# Fitting a nanobody to a bacterial nucleotidyltransferase

This site on a bacterial nucleotidyltransferase sets acidic side chains beside exposed hydrophobic ones. A binder has to cover the oily surface without stranding charged groups away from water or a partner. Here a nanobody attempts it, and every structure and binding outcome is a prediction from modelled complexes, not a measurement.

Target sequence: MALRQEILSTLKQAKNALTDRYGIQALALFGSYSREDANTDSDVDILVELKSPIGIRFIDLADELETLLHRKVDLVSRNGIKPKYFASIERDLIYV

Starting nanobody: QVKLEESGGGLVQAGGSLRLSCAASGRTSDINFMGWFRQTPGKERELVAAIFRRSYEPHYADSVKGRFTISRDNAKSTVYLQMNSLKPEDTAVYYCAAREFLSRDLYWGPGTQVTVSS

In silico complex, binder last:
């Protein structure tokens, strides 16, 4: 299935603009779409690392990603993430 | 189409705890995001905590990390905010908010006052 590559391509194409707008240091796909076991109702799990906190704009970033992907997004910030949670997703991470 | 109702606010001494609840009613199946914002007079509403549908890792403002915990009961369409180690600077009106998938608009509750006395 090419769905994972479609998502990764979309994120890669958008990364520079998102970086300029939100101060992104890293952007990655993880979870069911990264493992290729997602269905059409699955949320797209995205990890972002930010240069500094962006407050309410975090919600705007999630909304923009949902618009680009036309799929529900669960957005996770690398900054302040619990170590055990990061360890559980680390093998799934695909950075763009 | 979605109505949000907060509860659990009140007056508490510094170092104390409160638990806020926000129940969503109406057409709730498309809600992707729920969260808490707070506002003091003369300032913009600030994001306190956000939780997406699957609740993998909630997002918190730096000022509340380690003290506040957001959780979500999708079966009840309810989000909670456990506020511990409260400080006078946490005094604000706390608003529940929700957003539907692909919507730019947030639904807002009427707000609940939290007052932390020193």
């Amino acid at each position: 299935m090419a769905l994972r590559q479609e998502i990764l391509s979309t994120l890669k194409q958008a990364k520079n603009a998102l970086t300029d707008r939100y101060g992104i240091q890293a952007l990655a796909l993880f979870g069911s779409y990264s493992r290729e076991d997602a269905n059409t109702d699955s949320d797209v799990d995205i990890l972002v690392e930010l240069k500094s906190p962006i407050g309410i704009r975090f919600i705007d970033l999630a909304d923009e990603l949902e618009t680009l992907l036309h799929r529900k997004v669960d957005l996770v910030s690398r900054n302040g993430i619990k170590p055990k949670y990061f360890a559980s997703i680390e093998r799934d991470l695909i950075y763009v | 189409q979605v109505k949000l109702e907060e509860s659990g606010g009140g007056l508490v001494q510094a170092g104390g705890s409160l638990r806020l609840s926000c129940a969503a009613s109406g057409r709730t199946s498309d809600i992707n995001f729920m969260g808490w914002f707070r506002q003091t007079p003369g300032k913009e509403r600030e994001l306190v905590a956000a939780i997406f549908r699957r609740s993998y890792e909630p997002h918190y403002a730096d000022s509340v990390k380690g003290r506040f915990t957001i959780s979500r009961d999708n079966a009840k369409s309810t989000v909670y905010l456990q506020m511990n180690s409260l400080k006078p600077e946490d005094t604000a009106v706390y608003y529940c908010a929700a957003r539907e998938f692909l919507s730019r608009d947030l639904y807002w509750g009427p707000g609940t006052q939290v007052t932390v006395s020193s």

Numbering is sequential along each chain, not by an antibody scheme. Mutated residues belong to the binder, and the residues they touch belong to the target. Each mutant is made from and compared with the incumbent, the best design so far.

## 1. Arg53Ser

Q: In CDR2, Arg53 forms a salt bridge with Asp43 and a hydrogen bond to the Asp41 backbone, close to the like-charged Lys72. How does Arg53Ser fare against the starting design?

A: It is predicted to fare worse, and no reliable binding mode emerges. Serine probably lacks the reach and charge to engage the acidic loop.

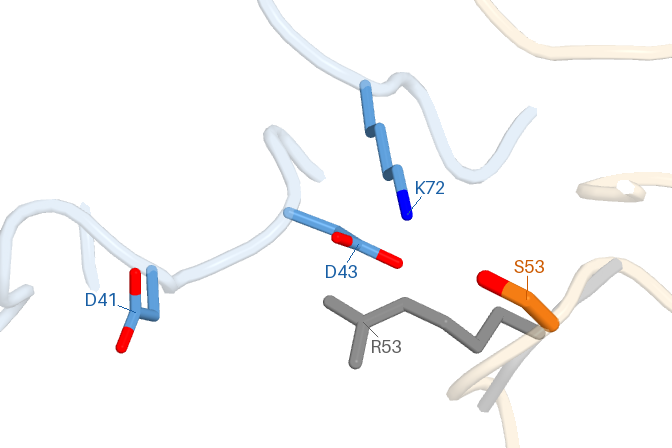
Arg53Ser near target Asp41, Asp43 and Lys72, with the old side chain gray, the new one orange and target residues blue. Dashes in these pictures mark polar contacts in a single prediction; the text goes by what most predictions agree on, which may be fewer bonds.

## 2. Glu57Gln/Leu102Met

Q: Glu57 in CDR2 rests against Val76, Ile81 and Tyr85, and Leu102 in CDR3 against Glu66. Should Glu57Gln/Leu102Met be avoided?

A: Not necessarily; it is predicted to be neutral. Gln57 keeps the same partners, Met102 only grazes Glu66 and Thr67, and binder Tyr56 loses contact with Asp45. Similar side-chain sizes may explain the tolerance.

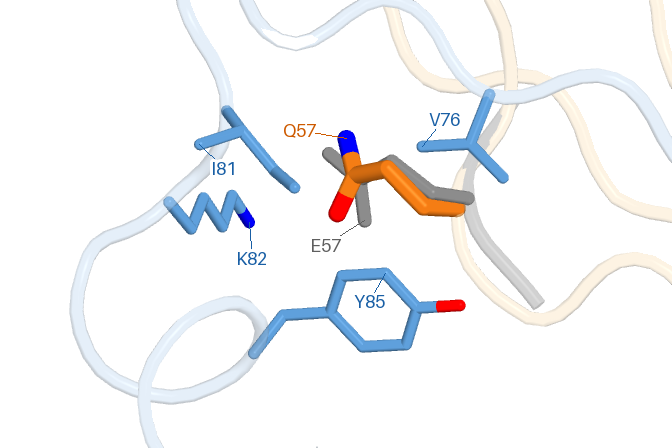
Glu57Gln with target Val76, Ile81, Lys82 and Tyr85.

## 3. Arg54Asn

Q: Arg54 in CDR2 lies against Asp43. Would Arg54Asn be worth keeping?

A: Not especially; modelled binding barely changes. Asn54 brushes Asp43 and Asp74, and binder Leu102 leaves Glu66. The arginine makes no salt bridge in this incumbent, so there may be little to lose.

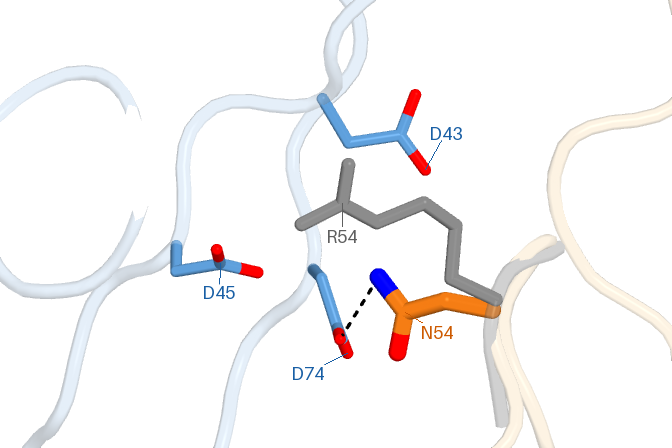
Arg54Asn with target Asp43, Asp45 and Asp74.

## 4. Asn32Met/Tyr56Lys

Q: Asn32 in CDR1 touches Lys72 and hydrogen-bonds to Glu66 and the Val73 backbone. Tyr56 in CDR2 contacts Asp45 and Tyr85. Would Asn32Met/Tyr56Lys hurt the binder's grip?

A: No, predicted binding holds steady. Met32 touches Glu66 and Lys72 without hydrogen bonds, and Lys56 retains only Tyr85. Binder Phe52 gains Ile59 and binder Ser55 gains Asp74, perhaps offsetting the losses.

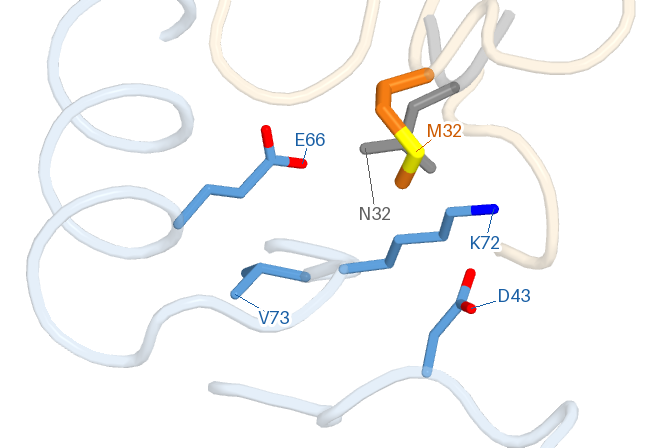
Asn32Met with target Asp43, Glu66, Lys72 and Val73.

## 5. Tyr56Trp

Q: Tyr56 sits against Asp45 and Tyr85. Which binds more tightly, Tyr56Trp or the incumbent?

A: The incumbent, by prediction. The mutant finds no dependable placement, possibly because a broad, rigid indole fits poorly beside the target's acids.

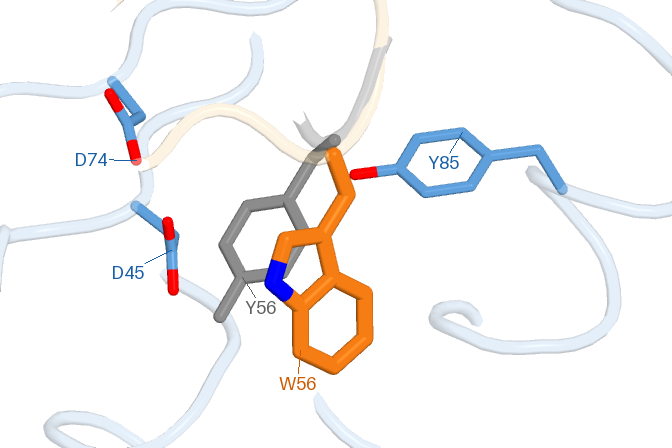
Tyr56Trp laid onto the earlier design's pose, with target Asp45, Asp74 and Tyr85.

## 6. Glu57Met/Phe101His

Q: Glu57 contacts Val76, Ile81 and Tyr85, while Phe101 in CDR3 lies along Glu66, His70, Arg71 and Lys72. Does Glu57Met/Phe101His lose affinity?

A: Yes, predicted affinity falls, and the complex is too uncertain to read contacts from. The smaller, more polar histidine may cover its patch less well, but either mutation could be responsible.

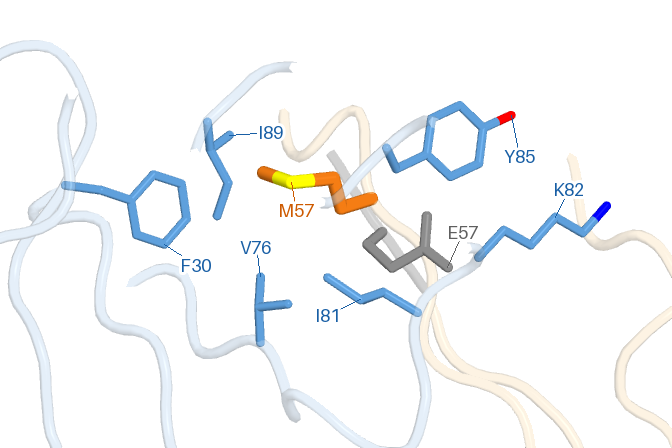
Glu57Met with target Phe30, Val76, Ile81, Tyr85 and Ile89.

## 7. Phe52Gln/Ser103Phe

Q: Phe52 in CDR2 nestles against Ala62, Asp74 and Leu75, and Ser103 in CDR3 skims Asp63. How does Phe52Gln/Ser103Phe compare with the incumbent?

A: It fares worse in the prediction, with no settled binding mode. Lost aromatic packing at 52 and added bulk at 103 are both plausible causes.

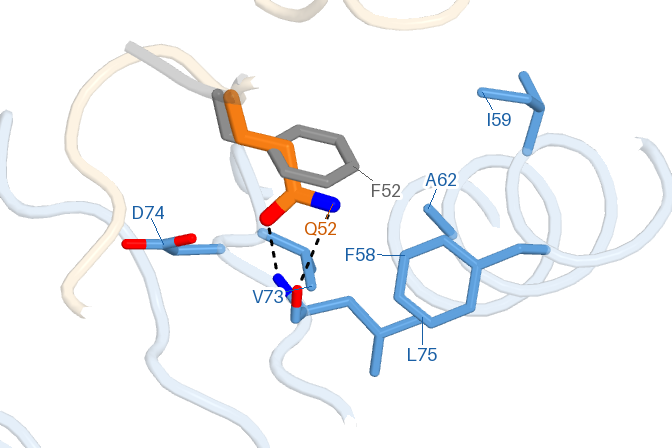
Phe52Gln with target Phe58, Ile59, Ala62, Asp74 and Leu75.

## 8. Phe52Met

Q: Should Phe52Met, which replaces only the ring against Ala62, Asp74 and Leu75, be avoided?

A: Yes, predicted binding drops, and the mutant cannot be placed with confidence. Methionine is also hydrophobic, so the ring's flat, rigid shape probably matters.

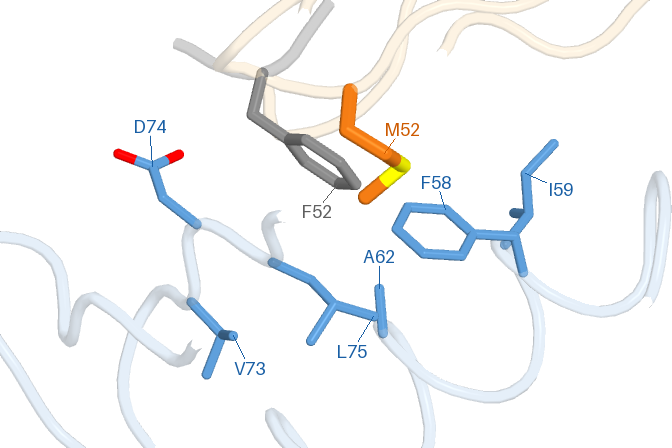
Phe52Met with target Phe58, Ile59, Ala62, Asp74 and Leu75.

## 9. Tyr56Arg

Q: Would Tyr56Arg, replacing the ring that touches Asp45 and Tyr85, be worth keeping?

A: Yes, predicted binding improves greatly, and this becomes the incumbent. Arg56 itself only brushes Asp74 and Tyr85, but binder Arg53 now leans on Lys72 and binder Arg54 forms a salt bridge with Asp41.

Added positive charge may suit this acidic region and help seat the loop. Lysine brings no gain when paired with Asn32Met, however, so charge may not be the whole explanation.

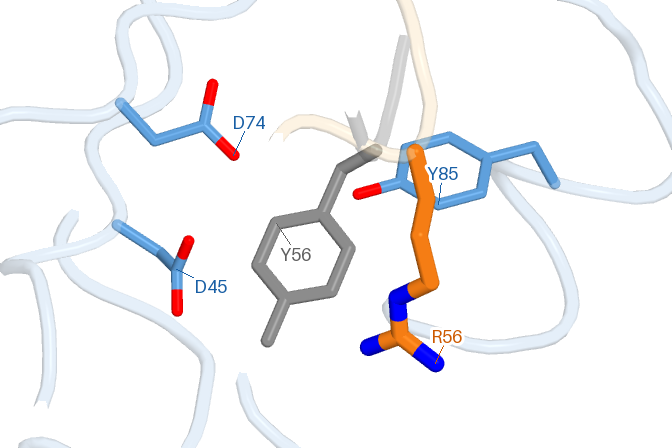
Tyr56Arg with target Asp45, Asp74 and Tyr85.

## 10. Leu102Ala

Q: Leu102 leans on Glu66. Would Leu102Ala hurt the binder's grip?

A: Yes, it is predicted to weaken binding sharply, leaving no trustworthy pose. One contact hardly explains so large a loss. Since methionine is tolerated in mutant 2, bulk here may support CDR3's shape.

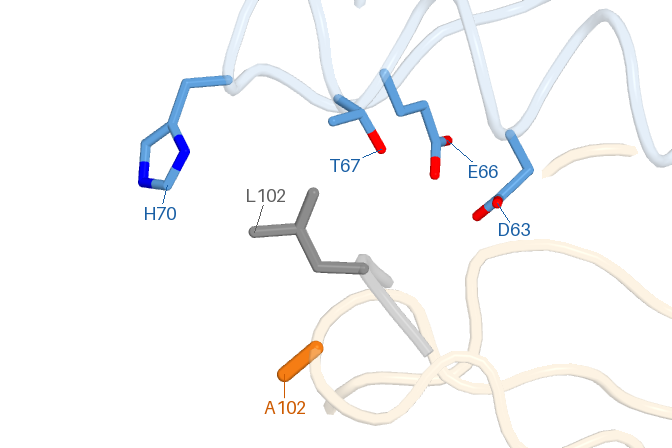
Leu102Ala laid onto the earlier design's pose, with target Asp63, Glu66, Thr67 and His70.

## 11. Asn32Tyr/Phe33Leu

Q: Asn32 hydrogen-bonds to Glu66 and the Val73 backbone and touches Lys72, while its CDR1 neighbour Phe33 covers Ile59. Which binds more tightly, Asn32Tyr/Phe33Leu or the incumbent?

A: The prediction favors the incumbent. Tyr32 keeps the partners but loses the hydrogen bonds, and Leu33 still meets Ile59. Binder Arg99 shifts a salt bridge from Asp60 to Asp63, and binder Arg53 gains packing against Asp43. Mutant 4 loses the same hydrogen bonds without a net cost, so tyrosine's bulk is a possible, unisolated cause.

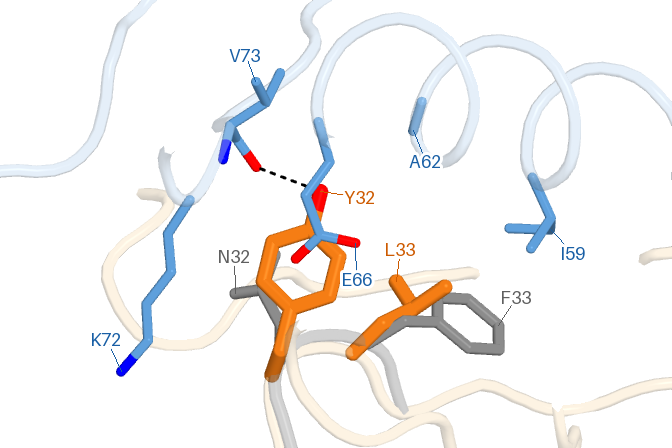
Asn32Tyr/Phe33Leu with target Ile59, Ala62, Glu66, Lys72 and Val73.

## 12. Glu57Tyr/Phe101Leu

Q: Glu57 now touches Val76, Ile81, Lys82 and Tyr85 and hydrogen-bonds to the Lys82 backbone. Phe101 spans Glu66, His70, Arg71 and Lys72. Does Glu57Tyr/Phe101Leu lose affinity?

A: Yes, the predicted loss is large. Tyr57 gives up Lys82 and reaches Phe30 and Ile89, but Leu101 holds no lasting contact. The pose shifts: binder Asn32 and Arg53 lose hydrogen bonds to the target backbone, while binder Arg54 and Tyr60 gain some. Losing the Phe101 ring may unseat the binder, though Tyr57 could contribute.

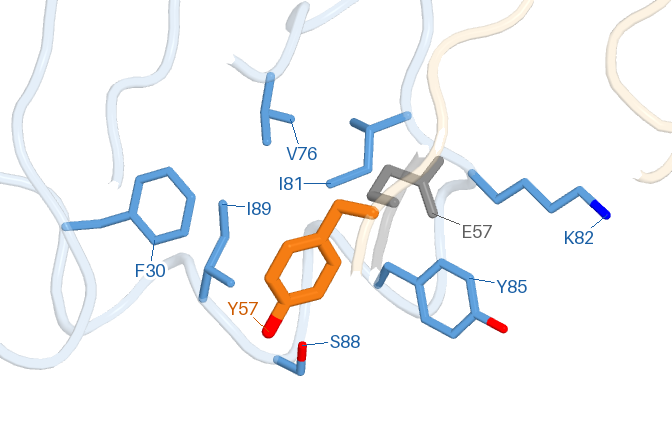
Glu57Tyr with target Phe30, Val76, Ile81, Tyr85 and Ile89.

## 13. Phe33Leu/Glu57Phe

Q: Phe33 covers Ile59, and Glu57 lies among Val76, Ile81, Lys82 and Tyr85. How does Phe33Leu/Glu57Phe fare?

A: It is predicted to fare better and becomes the incumbent. Leu33 keeps Ile59, which the binder's framework residues Phe37 and Leu47 also gain. Phe57 drops Lys82 and adds Ile89. A nonpolar ring plausibly suits this patch, and leucine may let the framework approach, but neither mutation is tested alone.

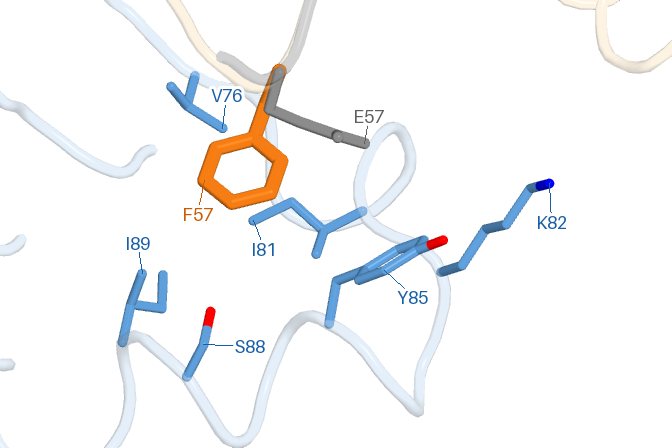
Glu57Phe with target Val76, Ile81, Lys82, Tyr85 and Ile89.

## 14. Ser29His/Phe101Val

Q: Ser29 in CDR1 grazes Lys72, and Phe101 covers Glu66, His70, Arg71 and Lys72. Should Ser29His/Phe101Val be avoided?

A: Yes, computed binding drops steeply. His29 finds no stable partner, Val101 reaches only Lys72, and binder Asn32, Leu47 and Phe57 also lose contacts. Valine is probably too small, although His29 may share the blame.

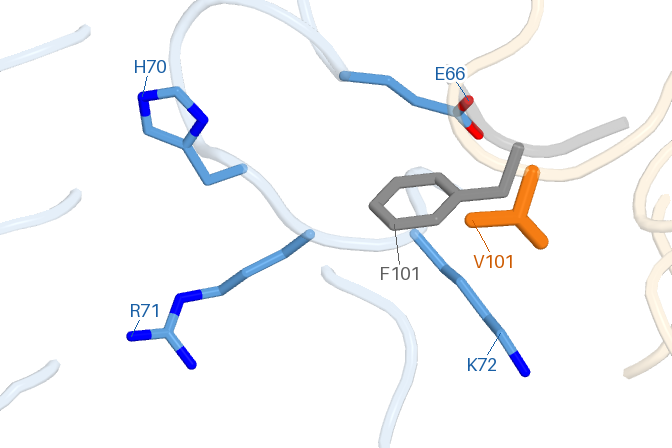
Phe101Val with target Glu66, His70, Arg71 and Lys72.

## 15. Ser103Ala

Q: Ser103 makes only glancing contact with Asp63. Would Ser103Ala be worth keeping?

A: Not especially; predicted binding hardly moves, and the incumbent stays. Ala103 has no consistent partner, and binder Phe37 loses Ile59. The serine hydroxyl appears dispensable.

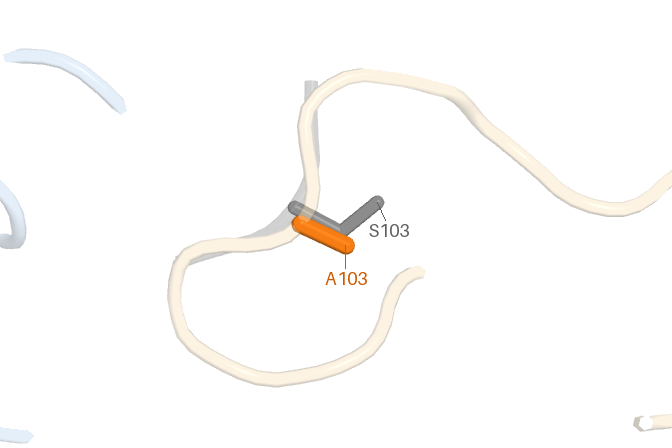
Ser103Ala, with no target residue close enough to be drawn.

## 16. Arg53Gln/Phe57Tyr

Q: Arg53 now forms salt bridges with Asp41 and Asp43, hydrogen-bonds to the Asp41 backbone and rests on Lys72. Phe57 contacts Val76, Ile81, Tyr85 and Ile89. Would Arg53Gln/Phe57Tyr hurt the grip?

A: Yes, modelled binding weakens greatly. Gln53 makes only a hydrogen bond to Lys72, Tyr57 trades Val76 for Phe30, and binder Arg54 loses its bridge to Asp41. Lost charge pairing would agree with Arg53Ser, but the new hydroxyl may also matter.

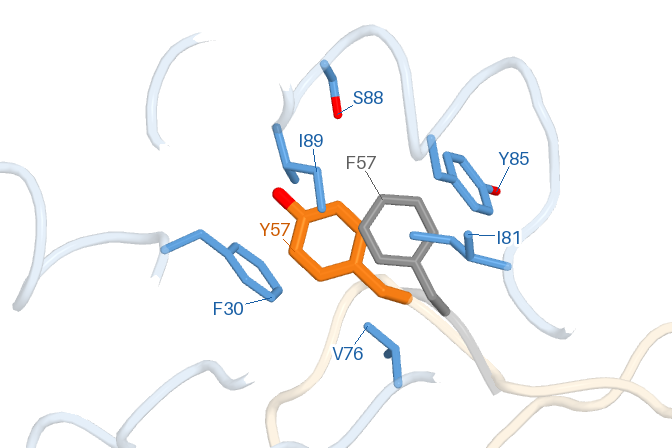
Phe57Tyr with target Phe30, Val76, Ile81, Tyr85 and Ile89.

## 17. Ser55Leu/Arg99Tyr

Q: Ser55 in CDR2 hydrogen-bonds to Asp74. Arg99 in CDR3 pairs with Glu66, touches Asp63 and hydrogen-bonds to the Ile59 backbone. Which binds more tightly, Ser55Leu/Arg99Tyr or the incumbent?

A: The incumbent, by a wide predicted margin. The mutant yields no credible pose. Each mutation removes a partner for a target acid, so either could explain the loss.

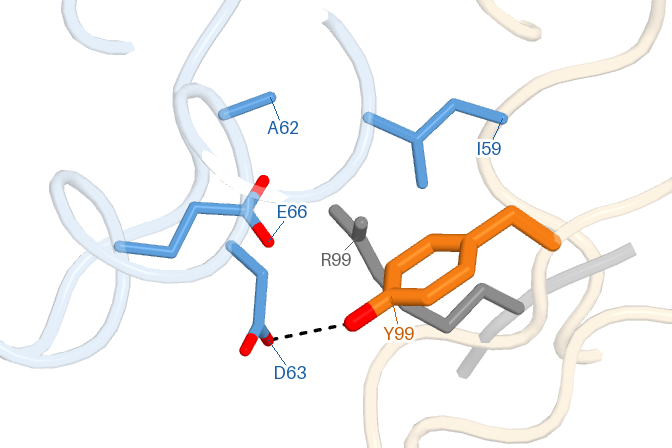
Arg99Tyr with target Ile59, Ala62, Asp63 and Glu66.

## 18. His59Ser

Q: His59 in CDR2 rests on Phe58 and hydrogen-bonds to Ser77. Does His59Ser lose affinity?

A: Yes, predicted affinity falls sharply. Ser59 bonds to the Ser77 backbone but leaves Phe58. Binder Leu47 moves from Ile59 to Phe58, and binder Arg53 loses its bonds to Asp41. Histidine's ring may keep the loop in register.

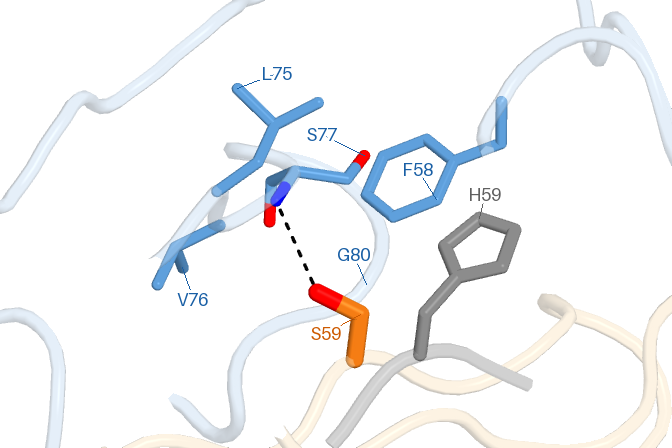
His59Ser with target Phe58, Leu75, Val76, Ser77 and Gly80.

## What the target wants

The best design is mutant 13, which carries Phe33Leu/Tyr56Arg/Glu57Phe and is predicted to bind far better than the start, through a confidently modelled interface.

Final nanobody: QVKLEESGGGLVQAGGSLRLSCAASGRTSDINLMGWFRQTPGKERELVAAIFRRSRFPHYADSVKGRFTISRDNAKSTVYLQMNSLKPEDTAVYYCAAREFLSRDLYWGPGTQVTVSS

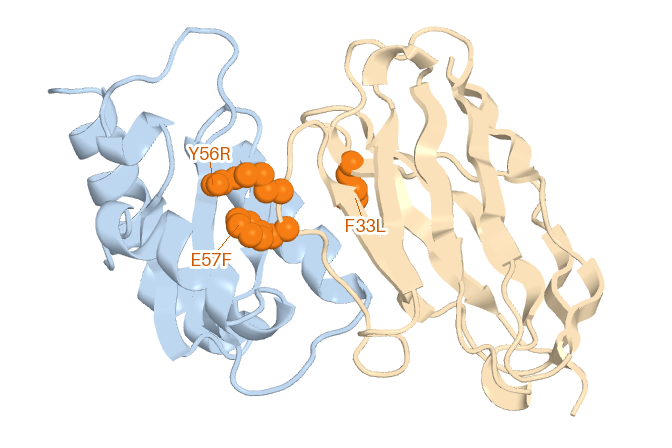
The final complex, with the target pale blue, the binder pale orange and side chains that differ from the start as orange spheres.

The predictions favor positive charge in CDR2, with binder Arg53 and Arg54 engaging target Asp41 and Asp43, and arginine at binder position 56. The best design also pairs binder Ser55 with target Asp74, and binder Asn32 and Arg99 with target Glu66.

For packing, they favor binder Phe52 against target Phe58, Ala62 and Leu75, binder His59 against target Phe58 and Ser77, and a sizeable hydrophobic residue at binder position 102. With less certainty, since these are only changed in pairs, they favor binder Leu33 on target Ile59, binder Phe57 on the patch around target Ile81, and binder Phe101 along target Glu66 and His70 to Lys72. Framework Phe37 and Leu47 cover target Ile56 and Ile59.

On the binder, the predictions argue against removing the charge at 53, replacing the rings at 52, 59 or 101, shrinking 102 to alanine, or putting tryptophan at 56. Tyrosine at 57 appears only in poorly performing pairs and deserves caution.